Interviewer: The target is a nucleotidyltransferase domain-containing protein from Chloroflexota: MTVGVREQTMETVHQDTRREHSETLRLDEVDLVAFLATQPDVIAAYLFGSLAEERATPRSDVDIAILFADASDPLAVGDRQLQLMGELERFADREVDVVVLNTAPPVLQHQVLRHGRLLYERNRRARVDFEVRAGQMYADLQPMRDFFRRALFQEIREGRFGGRR

The starting minibinder has 77 residues: MSRRSRRRARRRIQRRLVHFLLRVLGRPFGVSPEIVREIQESDELERTVEALGPDATIDDLIDLAIEFVLEYRAAYQ

Where does it sit?

Designer: Its third and fourth helices cover the target's nonpolar Pro105, Val107 and Leu108. The fourth also meets target Arg145 and Arg149, while the first lies against target Leu152. Every structure and binding effect here is computed, not measured.

Interviewer: Should isoleucine in place of Arg7, with glutamate in place of Asp63, go into affinity maturation?

Designer: No, the pair is predicted to undermine binding. Position 7, in helix one, loses only glancing contacts. In helix four, the longer Glu63 keeps the salt bridge to target Arg149 and hydrogen-bonds to target Tyr138, but leaves target Arg145, and the binder shifts.

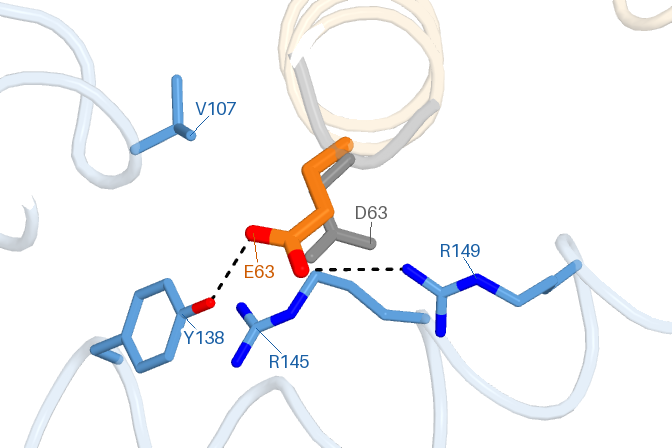
Glutamate in place of Asp63, old side chain gray and new orange, with target Val107, Tyr138, Arg145 and Arg149 in blue. Here and below, any dashes link polar atoms that lie close in one sampled model; the discussion ignores those that don't recur across predictions.

Interviewer: Tighter or looser with arginine in place of Phe29 and lysine in place of Glu67?

Designer: Far looser, by prediction, with no reliable placement of the binder. Phe29 rests against target Phe147 and Phe148, and Glu67 pairs with target Arg145. Positive charges plausibly suit neither spot.

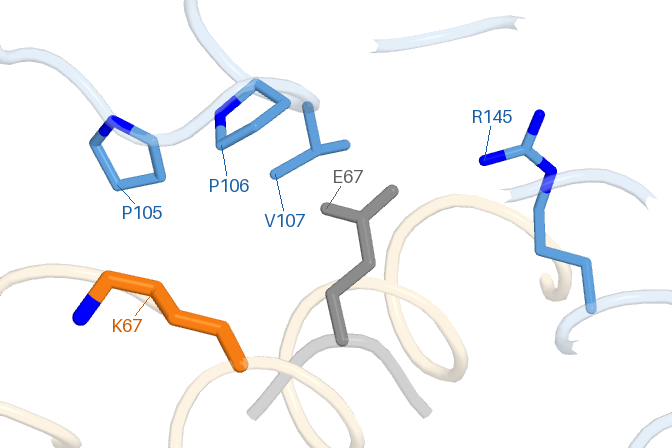
Lysine in place of Glu67, with target Pro106, Val107 and Arg145.

Interviewer: I'm worried about tryptophan in place of Glu67 and methionine in place of Leu70. Should I be?

Designer: No, predicted binding improves, making this mutant the incumbent. Trp67 gives up polar bonds to target Val107 and Arg145 and lays its broad ring against target Pro105, Pro106 and Leu141. Met70 keeps leucine's partners, target Met144 and Phe148. Either swap could be responsible.

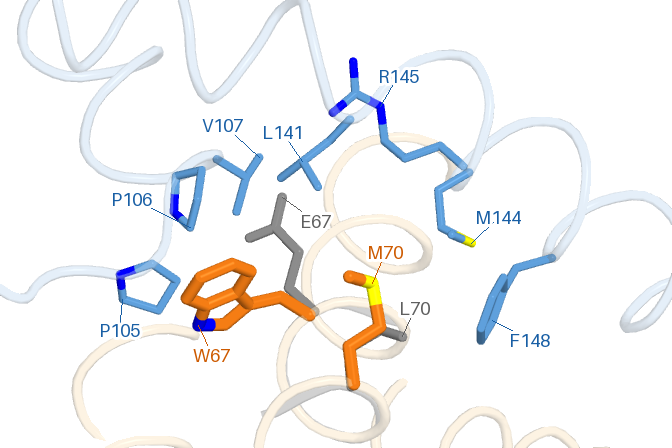
Tryptophan and methionine in place of Glu67 and Leu70, with target Pro105, Pro106, Leu141, Met144 and Phe148.

Interviewer: Is serine in place of Phe20, with leucine in place of Ile66, likely to hurt?

Designer: No, the modelled interaction stays about the same. Position 20 lets go of target Ile156, while position 66 trades target Phe148 for Met144, another nonpolar partner. Neither swap is kept.

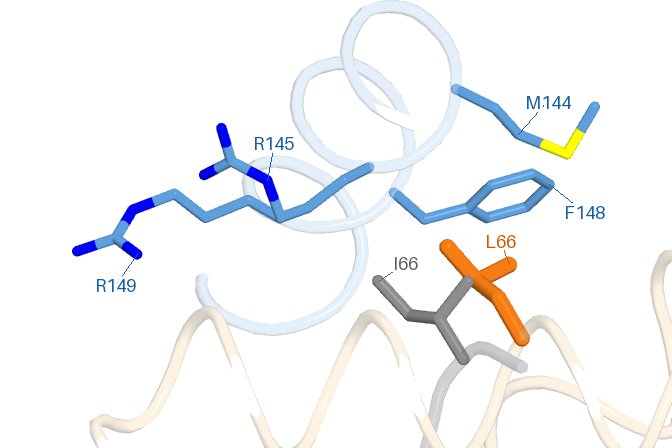
Leucine in place of Ile66, with target Met144, Arg145 and Phe148.

Interviewer: Should phenylalanine in place of Leu25 and glutamate in place of Asp63 go forward?

Designer: No, computed binding weakens. Phe25 holds target Phe148 but loses target Leu152, and nearby helix-one contacts disappear. Glu63 gains contacts, including a salt bridge to target Arg145, so extra contacts don't guarantee improvement.

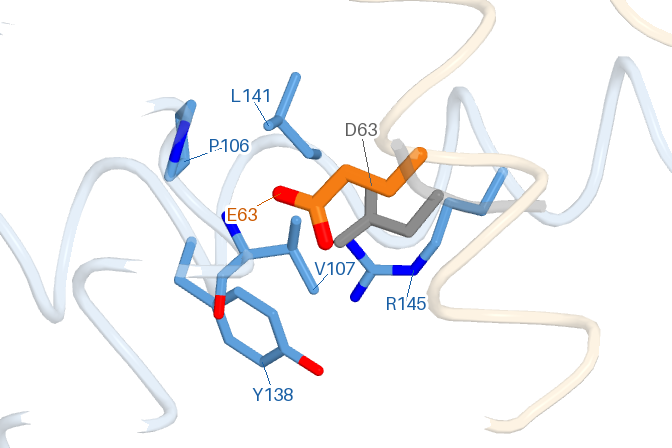
Glutamate in place of Asp63, with target Val107, Tyr138, Leu141 and Arg145.

Interviewer: Tighter or looser with tyrosine in place of Arg7 and histidine in place of Glu50?

Designer: Tighter, in the prediction, and both swaps join the incumbent. Glu50, in helix three, sits near the similarly negative target Asp97, whereas histidine hydrogen-bonds to target Asp61 and Asp97. Tyr7 makes no lasting contact, so relieved repulsion is plausible, though neither swap is tested alone.

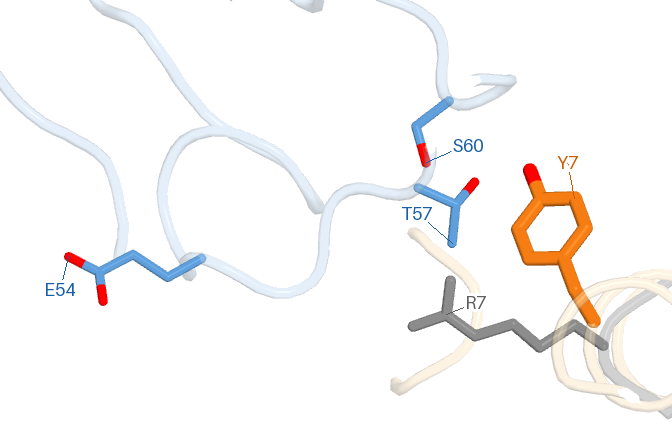
Tyrosine in place of Arg7, with target Glu54, Thr57 and Ser60.

Interviewer: Should I worry about valine in place of Asp60 and proline in place of Ile62?

Designer: Yes, binding is predicted to worsen. Valine loses aspartate's hydrogen bond to target Gln111 and its contact with target Val107. Pro62 still reaches target Arg149 and Leu152, but proline can strain a helix, and the binder moves.

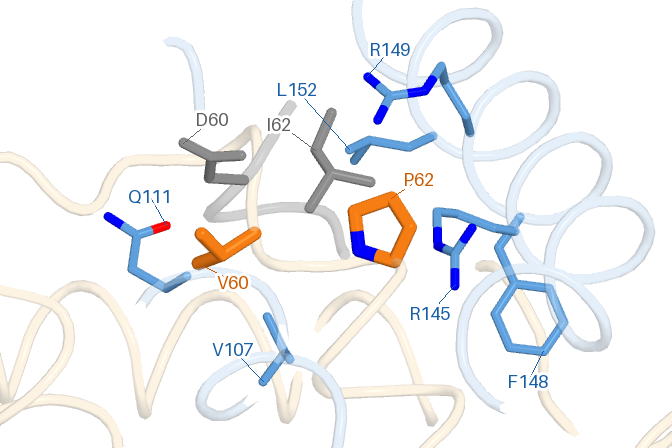
Valine and proline in place of Asp60 and Ile62, with target Val107, Gln111, Arg149 and Leu152.

Interviewer: Would tyrosine in place of both Arg47 and Leu64 hurt?

Designer: Yes, the expected loss is large. Position 47 has no stable partner either way. Tyr64 meets target Pro105 and Val107 as leucine does, but the binder is displaced, suggesting the ring is too bulky.

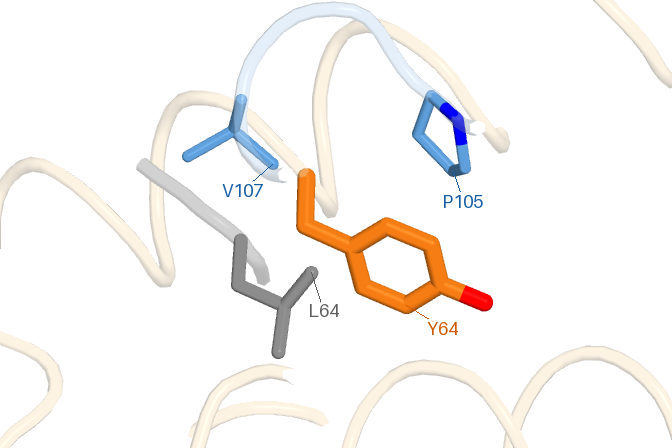
Tyrosine in place of Leu64, with target Pro105 and Val107.

Interviewer: Do alanine in place of Arg3 and arginine in place of Ala51 belong in affinity maturation?

Designer: They're optional: predicted binding hardly changes, and the incumbent stays. Position 3 loses target Thr57. Arg51 gains target Val99 and a salt bridge to target Asp97 but leaves target Phe48, perhaps an even trade.

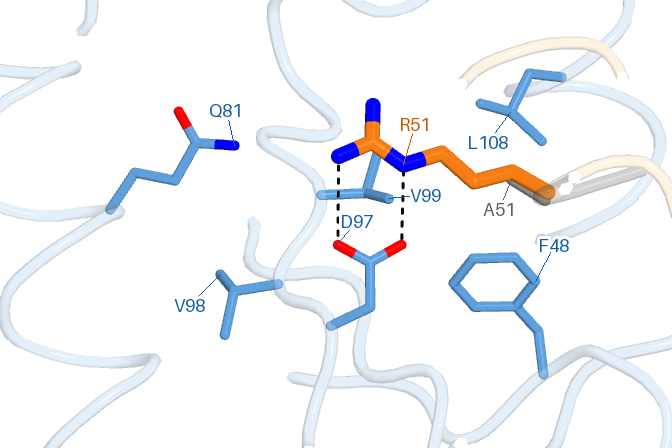
Arginine in place of Ala51, with target Phe48, Asp97, Val99 and Leu108.

Interviewer: Tighter or looser with tryptophan in place of Arg27 and phenylalanine in place of Leu52?

Designer: Much looser, as modelled. Trp27 forfeits the salt bridge to target Glu155. Phe52 trades target Gln111 for Val107, and binder Asp60 loses its hydrogen bond to that glutamine, possibly through crowding.

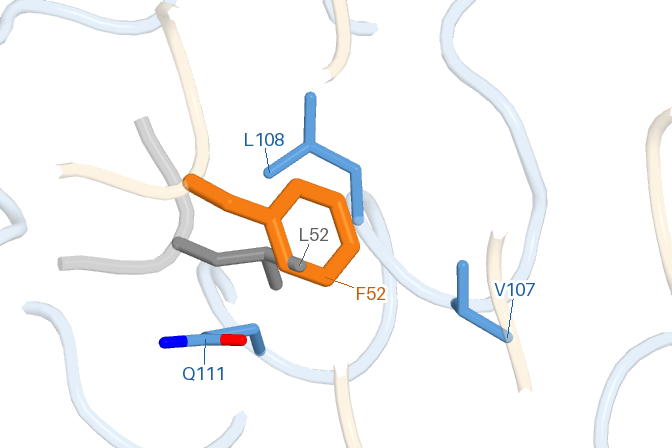
Phenylalanine in place of Leu52, with target Val107, Leu108 and Gln111.

Interviewer: Might phenylalanine in place of both Arg27 and Leu64 wreck binding?

Designer: Yes, it's predicted to be far worse. This mutant has no trustworthy bound arrangement, so its contacts are unknown. Phenylalanine cannot replace arginine's salt bridge to target Glu155, and a ring at 64 may again crowd target Pro105 and Val107.

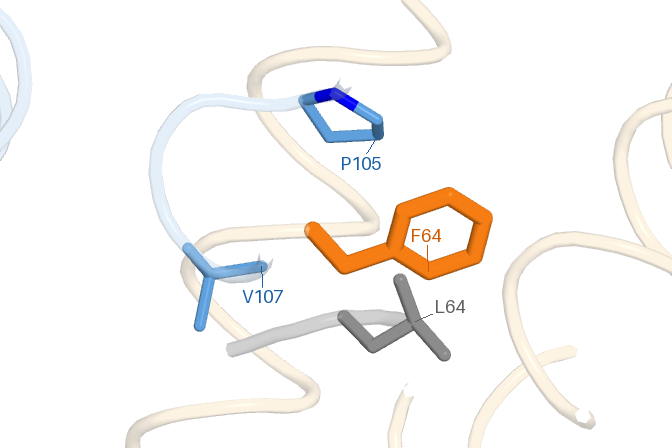
Phenylalanine in place of Leu64, with target Pro105 and Val107.

Interviewer: Is alanine in place of Val24, with valine in place of Asp63, likely to hurt?

Designer: No, the pair is expected to help, and joins the incumbent. Ala24 releases target Leu152 and Glu155 as the binder resettles. Val63 drops the salt bridge to target Arg149, keeps target Val107 and Arg145, and adds target Tyr138 and Leu141. That largely nonpolar patch may prefer valine to either acid, though the swaps aren't separated.

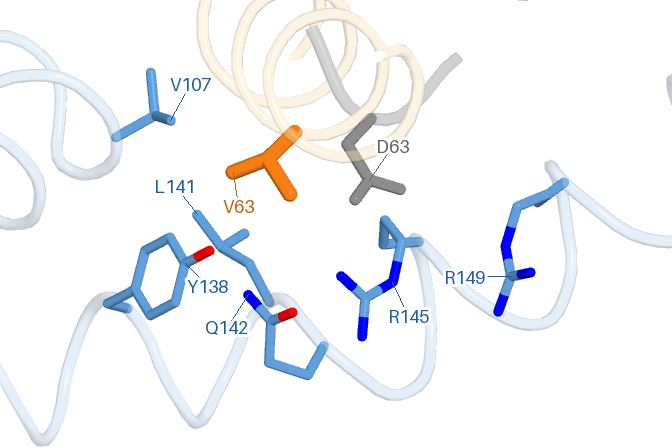
Valine in place of Asp63, with target Val107, Tyr138, Leu141 and Arg145.

Interviewer: Should lysine in place of Arg10 and glutamate in place of Arg27 advance?

Designer: They're optional, with computed binding about level, and aren't kept. Neither position holds the target before or after, since Arg27 has already lost its salt bridge in this incumbent.

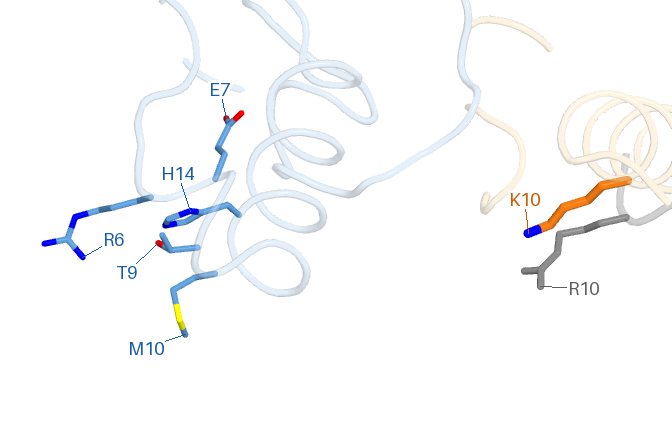
Lysine in place of Arg10, with target Glu7, Met10 and His14.

Interviewer: Tighter or looser with alanine in place of Arg3 and glutamate in place of Ile13?

Designer: Neither, really, by prediction, so the incumbent stands. Both helix-one positions lack lasting contacts either way. The binder shifts and its Asp59 loses a salt bridge to target Arg145, at no apparent cost.

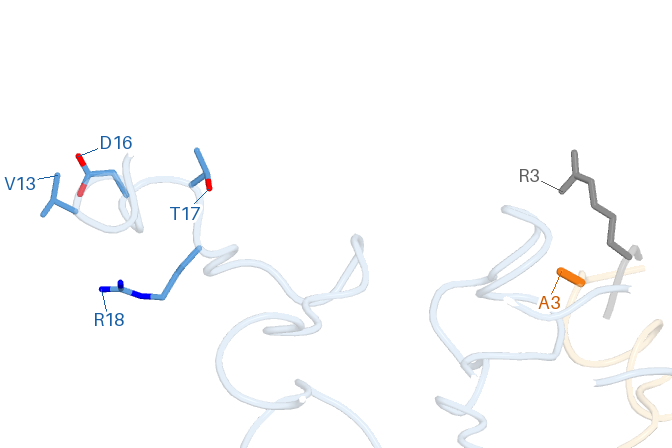
Alanine in place of Arg3, with target Val13, Asp16 and Thr17.

Interviewer: Should leucine in place of both Phe20 and Ile58 worry me?

Designer: No, modelled binding is essentially unchanged, and neither swap is kept. Leu20 loses the ring's contact with target Leu152, while Leu58 only brushes target Phe153, where isoleucine has no steady partner.

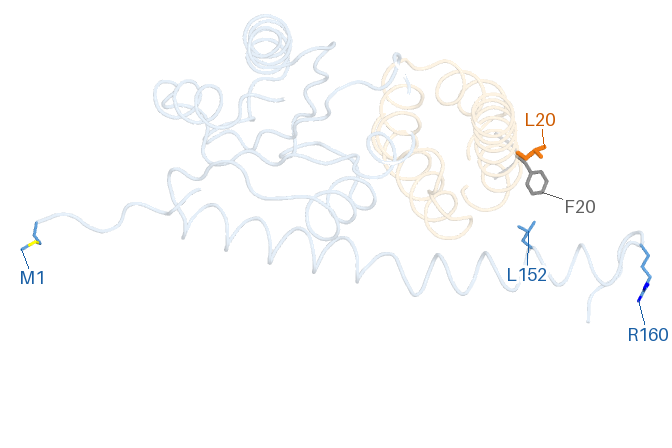
Leucine in place of Phe20, with target Leu152 and Arg160.

Interviewer: Which design comes out best?

Designer: The one carrying Tyr7, Ala24, His50, Val63, Trp67 and Met70, with a confidently modelled interface and far better predicted binding than the start: MSRRSRYRARRRIQRRLVHFLLRALGRPFGVSPEIVREIQESDELERTVHALGPDATIDDLIVLAIWFVMEYRAAYQ

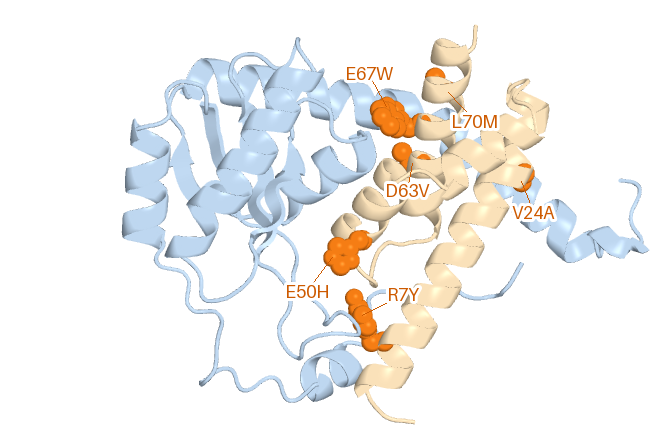
The final complex, target pale blue and binder pale orange, with changed side chains as orange spheres.

Interviewer: What does this target want from a binder?

Designer: The predictions favor nonpolar packing from helices three and four. Binder Thr48, Ala51, Leu52, Leu64 and Phe68 cover the target's Pro105 to Leu108 stretch, with a broad ring at 67 against its prolines. Compact Val63 reaches target Tyr138 and Leu141, and aliphatic or methionine side chains at 66 and 70 meet target Met144. Binder Asp59 pairs with target Arg145 and Arg149, while histidine appears preferable to an acid at 50. Several helix-one positions tolerate change.

They disfavor mutants with rings at 52 or 64, glutamate at 63, positive charges at 29 and 67, or valine at 60 with proline at 62. Because swaps come in pairs, each single-position preference remains an inference.